# Designing a nanobody against a Longimicrobium HEPN protein

The target is a SAV-6107-like HEPN domain-containing protein from Longimicrobium, possibly just one domain of it.

Target sequence: MNERINALIQMGRLVAHEAPDEEIAGVWENAVEAWTDASLTIRSANRRLTSAYDAGRIAVLAVVRAANLRVRAQNHHEVTLATAGLLAGGELQGMLQEFQALRLERVQIEYGWRTRASAADVERATAAVGGIMKLAAGWISTRRPLVVLVRLP

Starting nanobody, numbered sequentially along the chain: QVQLQESGGGLVQAGGSLRLSCAASRSDVRFSVANWYRQPPGMQRELVATIDFVDLLIYADSVKGRFTISRDRARNTVYLQMNSLKPEDTGVYYCNADLPFRGTYKVYEYWGQGTQVTVSS

Predicted structure:
Amino acid sequence: MNERINALIQMGRLVAHEAPDEEIAGVWENAVEAWTDASLTIRSANRRLTSAYDAGRIAVLAVVRAANLRVRAQNHHEVTLATAGLLAGGELQGMLQEFQALRLERVQIEYGWRTRASAADVERATAAVGGIMKLAAGWISTRRPLVVLVRLP
Amino acid sequence: QVQLQESGGGLVQAGGSLRLSCAASRSDVRFSVANWYRQPPGMQRELVATIDFVDLLIYADSVKGRFTISRDRARNTVYLQMNSLKPEDTGVYYCNADLPFRGTYKVYEYWGQGTQVTVSS
């Protein structure tokens, strides 16, 4: 087990949790629902953007759950991303770093002088999240081959 | 190519402080995960501290409360502030990091050359 994952467990940020295949599939299905919502062009760009970030967050949570881990922390999102990066490494780790950067940019929009997402914001988020979900699905399928993942529409 | 360069090591009296720096040779990469390791004389290299892309911090028990890892994103540099130094902290300190190549998302592991820290009693 990764030394840094063990440290997060000792810190109480992660907890071992034996996740049944059905639990992982259910978490993944919630991610696909959020992804589908982000694709609904009749919704405002703000709502589509929020749904895209939710899809990415939940997909990454499915990665963590597939490793039999649960996140227990007030900074749940950050621990989820960090843990998934440690588990998968490689291209997924790099895409999660970009996803965090996009998410932080969104926070600046919400609390800064801009209060509305643009169509370009939605496109950037959905492109990044689509890539993350593809890599996450591949990683989960390799580690948990009996989990049936709902396909992205 | 990316190279990591440590600086800030030296000789210091017990109870003193040092600040180590680790800079990446390219300004167009960002630290995904950065670690400080140390190798005490005659011992194996050990993890001291970690900072990742979400600024989650991890410390070895032996340095908690005394050492602080941080980074300056604008300067693309990671720091280790070492306070209340003890003779047991003596060793070669290495920067280790995961960095992406420009144009891809895949991260690769890099090591610095090391910087000597000596704490006299």
């Amino acid at each position: 087990m990764n030394e840094r994952i063990n440290a997060l467990i000792q810190m109480g940020r992660l907890v071992a949790h034996e996740a049944p295949d059905e639990e992982i599939a259910g978490v993944w299905e919630n991610a696909v629902e959020a992804w589908t919502d982000a694709s609904l062009t009749i919704r405002s760009a703000n709502r589509r953007l929020t749904s895209a970030y939710d899809a990415g967050r939940i997909a990454v949570l499915a990665v963590v759950r597939a490793a039999n881990l649960r996140v227990r922390a007030q900074n749940h999102h950050e621990v989820t991303l960090a843990t998934a990066g440690l588990l998968a490494g490689g291209e997924l780790q790099g895409m999660l770093q970009e996803f965090q950067a996009l998410r932080l940019e969104r926070v600046q929009i919400e609390y800064g002088w801009r209060t509305r997402a643009s169509a370009a914001d939605v496109e950037r988020a959905t492109a990044a999240v689509g890539g993350i979900m593809k890599l996450a699905a591949g990683w989960i399928s390799t580690r948990r081959p009996l989990v049936v993942l709902v396909r992205l529409p | 190519q990316v190279q990591l360069q440590e600086s800030g090591g030296g000789l210091v009296q017990a109870g003193g402080s040092l600040r180590l720096s680790c800079a990446a040779s390219r300004s167009d990469v960002r630290f995904s995960v950065a670690n400080w390791y140390r190798q005490p004389p005659g011992m194996q290299r050990e993890l001291v501290a970690t900072i990742d892309f979400v600024d989650l911090l991890i410390y070895a028990d032996s340095v908690k409360g005394r050492f602080t890892i941080s980074r300056d994103r604008a300067r693309n540099t990671v720091y280790l502030q070492m306070n209340s130094l003890k003779p047991e902290d003596t060793g070669v300190y290495y920067c280790n990091a995961d960095l992406p190549f420009r144009g891809t998302y895949k991260v690769y592991e890099y090591w610095g050359q090391g910087t000597q820290v000596t704490v006299s009693s």

All structures and binding effects here, however plausible, are computed predictions rather than measurements.

## CDR3 and CDR1 along the target's helices

The first variant puts Y105H into the starting design, our initial parent. The binder's Tyr105 lies against the target's Gly94, Met95 and Glu98. Would this replacement make a poorer binder?

Result: No, it is predicted to be about as good. Histidine keeps those contacts and adds a hydrogen bond to Glu98, to no evident benefit. The parent stays.

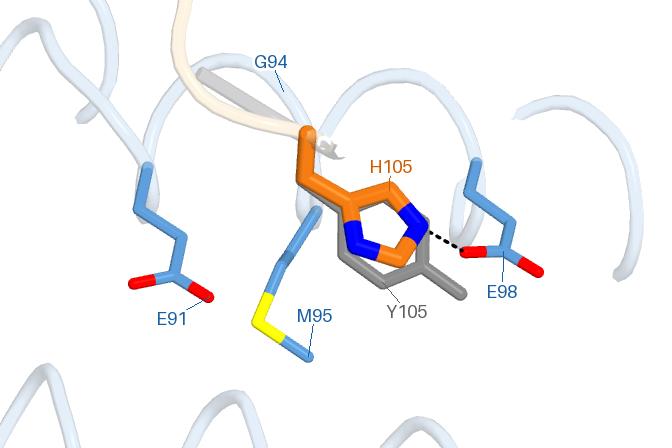
Y105H beside target Glu91, Gly94, Met95 and Glu98, with the old side chain gray, the new one orange and target residues blue. In every panel, a dashed line is a polar contact in that particular model; the text goes by what most predictions agree on, which may be fewer bonds.

The binder's Asn35 only grazes the target's Arg4. If N35R were made, would binding suffer?

Result: Yes, severely, by prediction. The variant has no reliable placement on the target and is dropped. A long, positive side chain beside Arg4 probably brings crowding and repulsion.

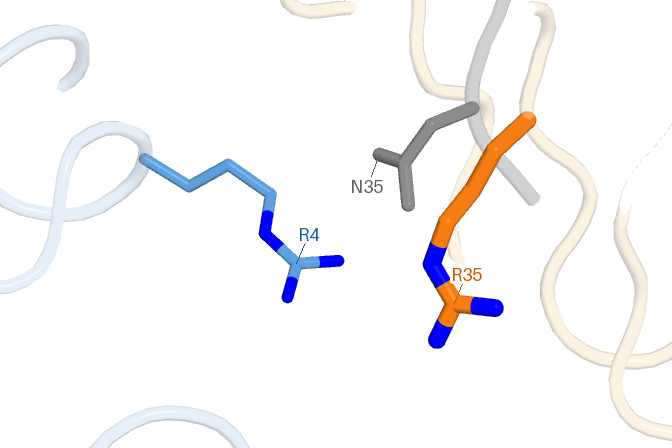
N35R near target Arg4.

The binder's Ser32 hydrogen-bonds to the target's Gln93 and Gln97. How does S32N affect the favourability of binding?

Result: Predicted favourability rises sharply, making this the parent. Asparagine keeps both bonds, rests against both glutamines and bonds to the Gln93 backbone, probably thanks to its longer reach. The binder's Asp52 also gains a salt bridge with target Arg4.

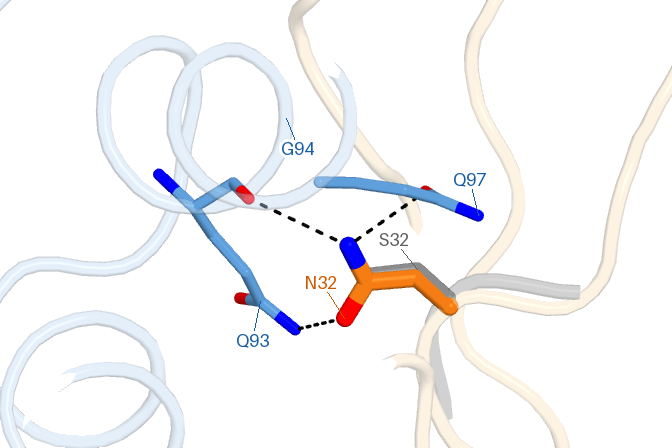
S32N with target Gln93, Gly94 and Gln97.

Next door, the binder's Phe31 uses its backbone to hydrogen-bond with target Gln97. Quick check on F31Y: gain, loss, or wash?

Result: A large predicted loss, so Phe31 stays. Tyrosine hardly meets Gln97, and the binder's Asn32 loses its hold on Gln93, although Asn35 gains a bond to target Arg4. The added hydroxyl may shift CDR1.

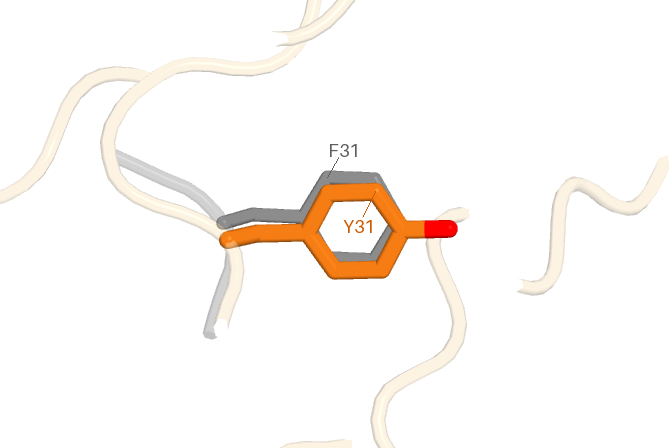
F31Y, with no target residue close enough to draw.

Y105L swaps out the binder's ring over target Gly94, Met95 and Glu98. Does this variant bind better?

Result: No, predicted binding is about the same, and the parent stands. Leucine covers Gly94 and Met95 but misses Glu98, while the binder's Leu47 leaves target Glu3. An aromatic ring seems optional here.

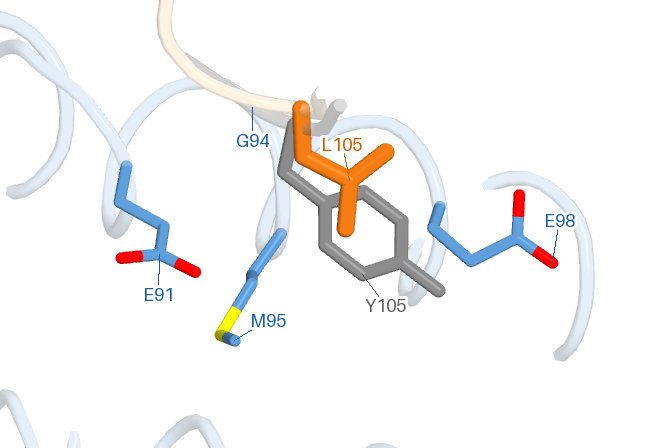
Y105L with target Glu91, Gly94, Met95 and Glu98.

The binder's Arg30 forms a salt bridge with target Glu98. If you tried R30E, what would you anticipate?

Result: A predicted improvement, and R30E joins S32N in the parent. The bridge disappears and glutamate merely brushes target Gln97, so the contacts do not explain the gain.

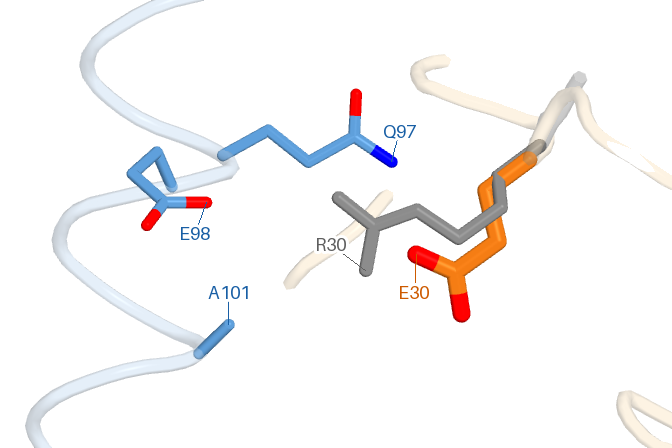
R30E near target Gln97, Glu98 and Ala101.

The binder's Lys106 rests on Gly90, in a target loop. Suppose K106E were present: would the binder be poorer?

Result: Yes, poorer in the prediction, so lysine remains. Glutamate keeps the Gly90 contact and bonds to the backbone of target Glu91, which the binder's Tyr105 now touches too. But the two glutamates sit close, and their repulsion probably outweighs these additions.

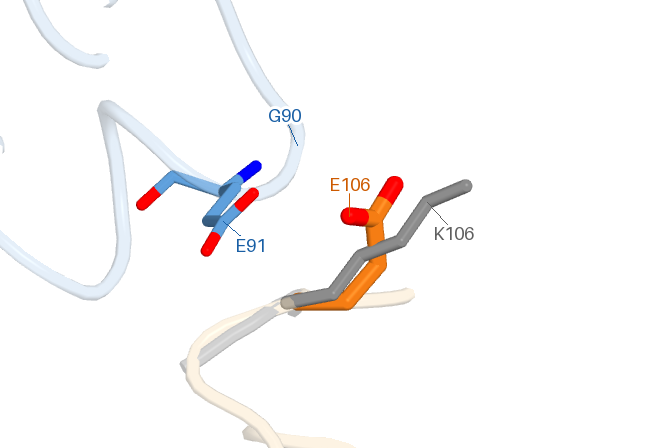
K106E beside target Gly90 and Glu91.

## Nonpolar contacts in CDR2 and CDR3

The binder's Leu56 nestles against target Leu8 and Val79. If L56M were made, would binding suffer?

Result: Yes, it is predicted to suffer, and Leu56 is kept. Methionine reaches the same partners, and the binder's Phe53 adds target Ala82. The contacts reveal no clear cause, though a more flexible chain may cost more to hold still.

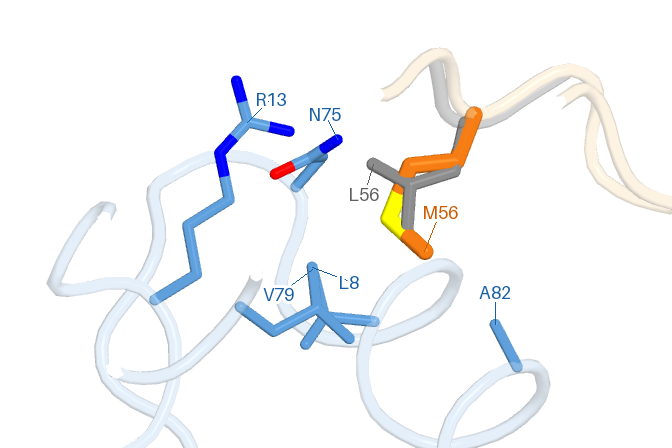
L56M among target Leu8, Arg13, Asn75, Val79 and Ala82.

The binder's Phe53 sits against target Leu81, Leu96, Gln97 and Gln100. What does F53A do to the favourability of binding?

Result: Computed favourability falls steeply, and the variant is discarded. No dependable complex emerges. The ring probably anchors the binder between helices, filling a greasy space that a methyl group cannot.

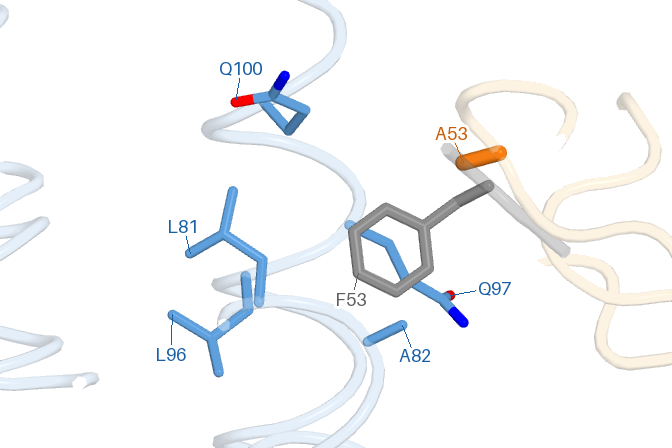
F53A with target Leu81, Ala82, Leu96, Gln97 and Gln100.

Y105G removes the binder's side chain over target Gly94, Met95 and Glu98 altogether. Gain, loss, or wash?

Result: A predicted loss, so tyrosine stays. Glycine retains only a faint contact with Gly94. Since histidine and leucine are tolerated, the position seems to need enough bulk to cover Gly94 and Met95. Glycine may also loosen the loop.

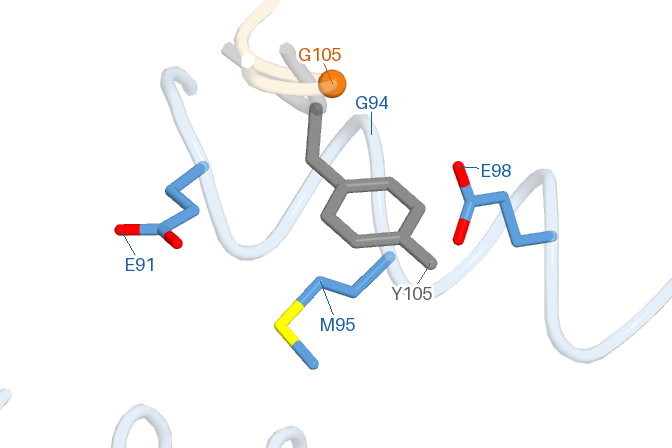
Y105G with target Glu91, Gly94, Met95 and Glu98.

The binder's Leu57 just skims target Met11. Does the nanobody bind better with L57V?

Result: No, it is predicted to bind worse, leaving the parent unchanged. Valine makes no lasting target contact. Elsewhere, the binder's Val33 leaves target Arg4, while Thr50, Phe53 and Tyr105 gain contacts with Arg4, Ala82 and Glu91 respectively. The effect may be indirect, through the shape of CDR2.

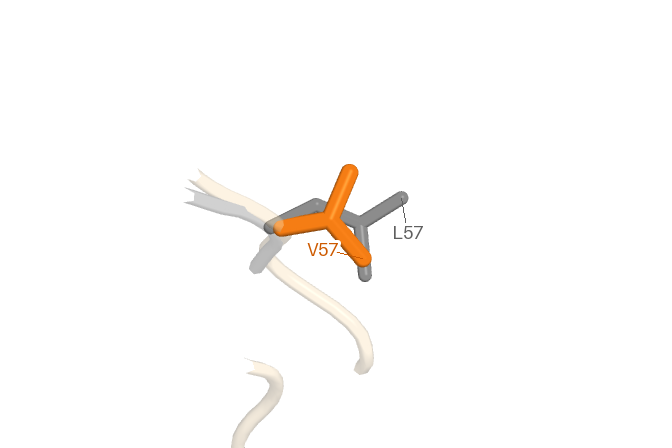
L57V, with no target residue near enough to draw.

## Combinations across the binding loops

In the parent, Glu30 brushes target Gln97, Asn32 bonds to Gln93 and Gln97, and Lys106 rests on Gly90. What would you anticipate from E30R+N32S+K106G?

Result: A steep predicted decline, and nothing is carried forward. The binder's Arg30 only skims Gln97, without its former salt bridge. Ser32 bonds to both glutamines but misses the Gln93 backbone, and Gly106 scarcely reaches Gly90 or Glu91.

The binder's Val107 also loses its backbone bond to Gly90, and Val33 and Ile58 let go of target Arg4 and Ala7 respectively. Undoing two earlier gains plausibly contributes, but the blame cannot be divided.

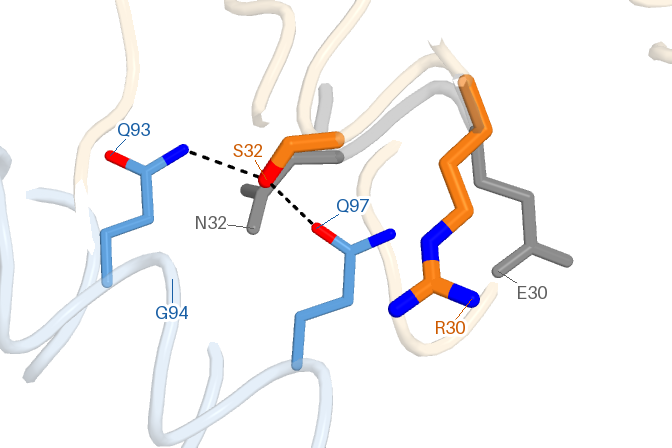
N32S and E30R with target Gln93, Gly94 and Gln97.

The binder's Thr50 leans on target Arg4, while Asp52 and Leu57 lightly touch Ala82 and Met11 respectively. Suppose T50R+D52P+L57N were present: would the binder be poorer?

Result: Yes, far poorer by prediction. The variant finds no trustworthy binding position and is set aside. Arginine could repel Arg4, proline could distort CDR2, and asparagine gives up a nonpolar side chain, but none is tested alone.

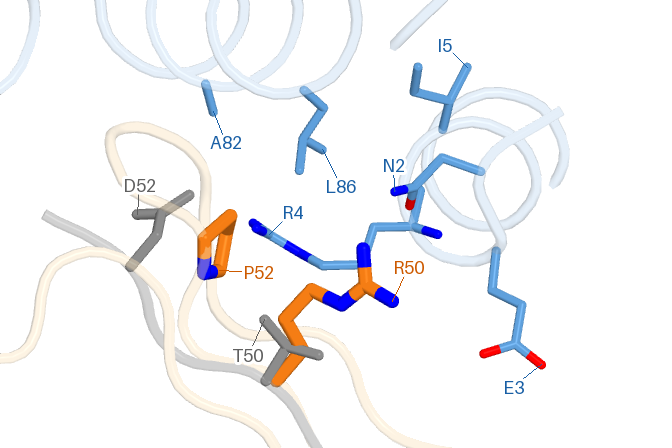
T50R and D52P laid onto the parent's pose, with target Asn2, Glu3, Arg4, Ile5, Ala82 and Leu86.

The binder's Leu57 grazes target Met11, and Asp98 hydrogen-bonds to Gln93. Its Val107 touches Gln93 and bonds backbone to backbone with Gly90. If L57A+D98N+V107I were made, would binding suffer?

Result: Yes, predicted binding suffers greatly, so the parent holds. Ala57 and Asn98 make no persistent target contact, and Ile107 touches Gly94 instead. The binder's Asn32 loses its bond to the Gln93 backbone, and Lys106 leaves Gly90. Despite gains at its Thr50, Phe53 and Tyr105, a weakened network around Gln93 and Gly90 is a plausible cause, though no single replacement can be blamed.

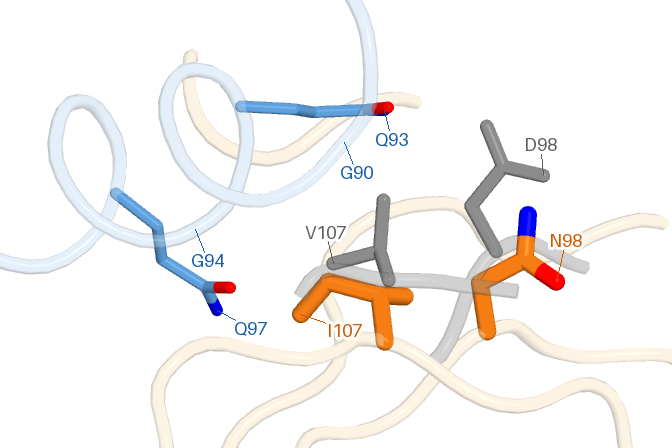
V107I and D98N with target Gly90, Gln93, Gly94 and Gln97.

The binder's Asn32 bonds to target Gln93 and Gln97, Asp52 hardly reaches Ala82, and Pro100 has no stable target contact. How does N32S+D52T+P100K affect the favourability of binding?

Result: Predicted favourability goes up, and this becomes the parent. Ser32 keeps bonds to both glutamines, and Thr52 settles against Ala82. Lys100 lies along target Gly94, Gln97 and Glu98, forming a salt bridge with the last.

The binder's Val33 moves from target Arg4 to Leu86, Phe53 trades Gln100 for Gln93, Ile58 leaves Ala7, and Glu30 comes near the like-charged Glu98. The new contacts at 52 and 100 may offset the return to serine, but their contributions are not separated.

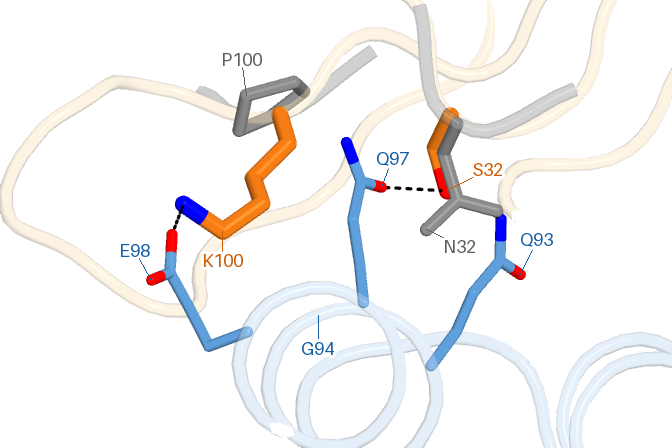
N32S and P100K with target Gln93, Gly94, Gln97 and Glu98.

## The whole interface

This variant is the best overall, with a confidently modelled interface and much better predicted binding than the start. It carries R30E+D52T+P100K, with position 32 back to serine.

Final sequence: QVQLQESGGGLVQAGGSLRLSCAASRSDVEFSVANWYRQPPGMQRELVATITFVDLLIYADSVKGRFTISRDRARNTVYLQMNSLKPEDTGVYYCNADLKFRGTYKVYEYWGQGTQVTVSS

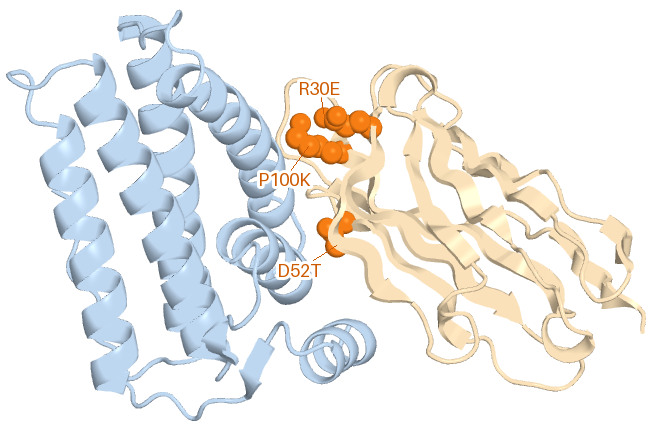
The final complex, with the target pale blue, the binder pale orange and side chains that differ from the start as orange spheres.

## What this target wants

The predictions favor a nonpolar CDR2: Phe53 against target Leu81 and Leu96, and Leu56 against Leu8 and Val79, flanked by the binder's Val54 and Ile58. Leucine is also preferred at 57, despite little direct contact.

Target Gln93 and Gln97 call for hydrogen-bond partners, supplied by the binder's Phe31 backbone, Asp98 and position 32. There, asparagine beats serine as a lone replacement, though serine serves alongside Thr52 and Lys100. Binder position 105 needs bulk over target Gly94 and Met95, whether tyrosine, histidine or leucine.

Near the target's acidic Glu91 and Glu98, the predictions favor lysine at binder position 106 and, as part of a combination, at 100. Charge pairing is no guarantee, since glutamate beats arginine at 30. They argue against shrinking the binder's Phe53, stripping the side chain at 105, adding a hydroxyl to Phe31, or placing arginine at 35 beside the target's Arg4.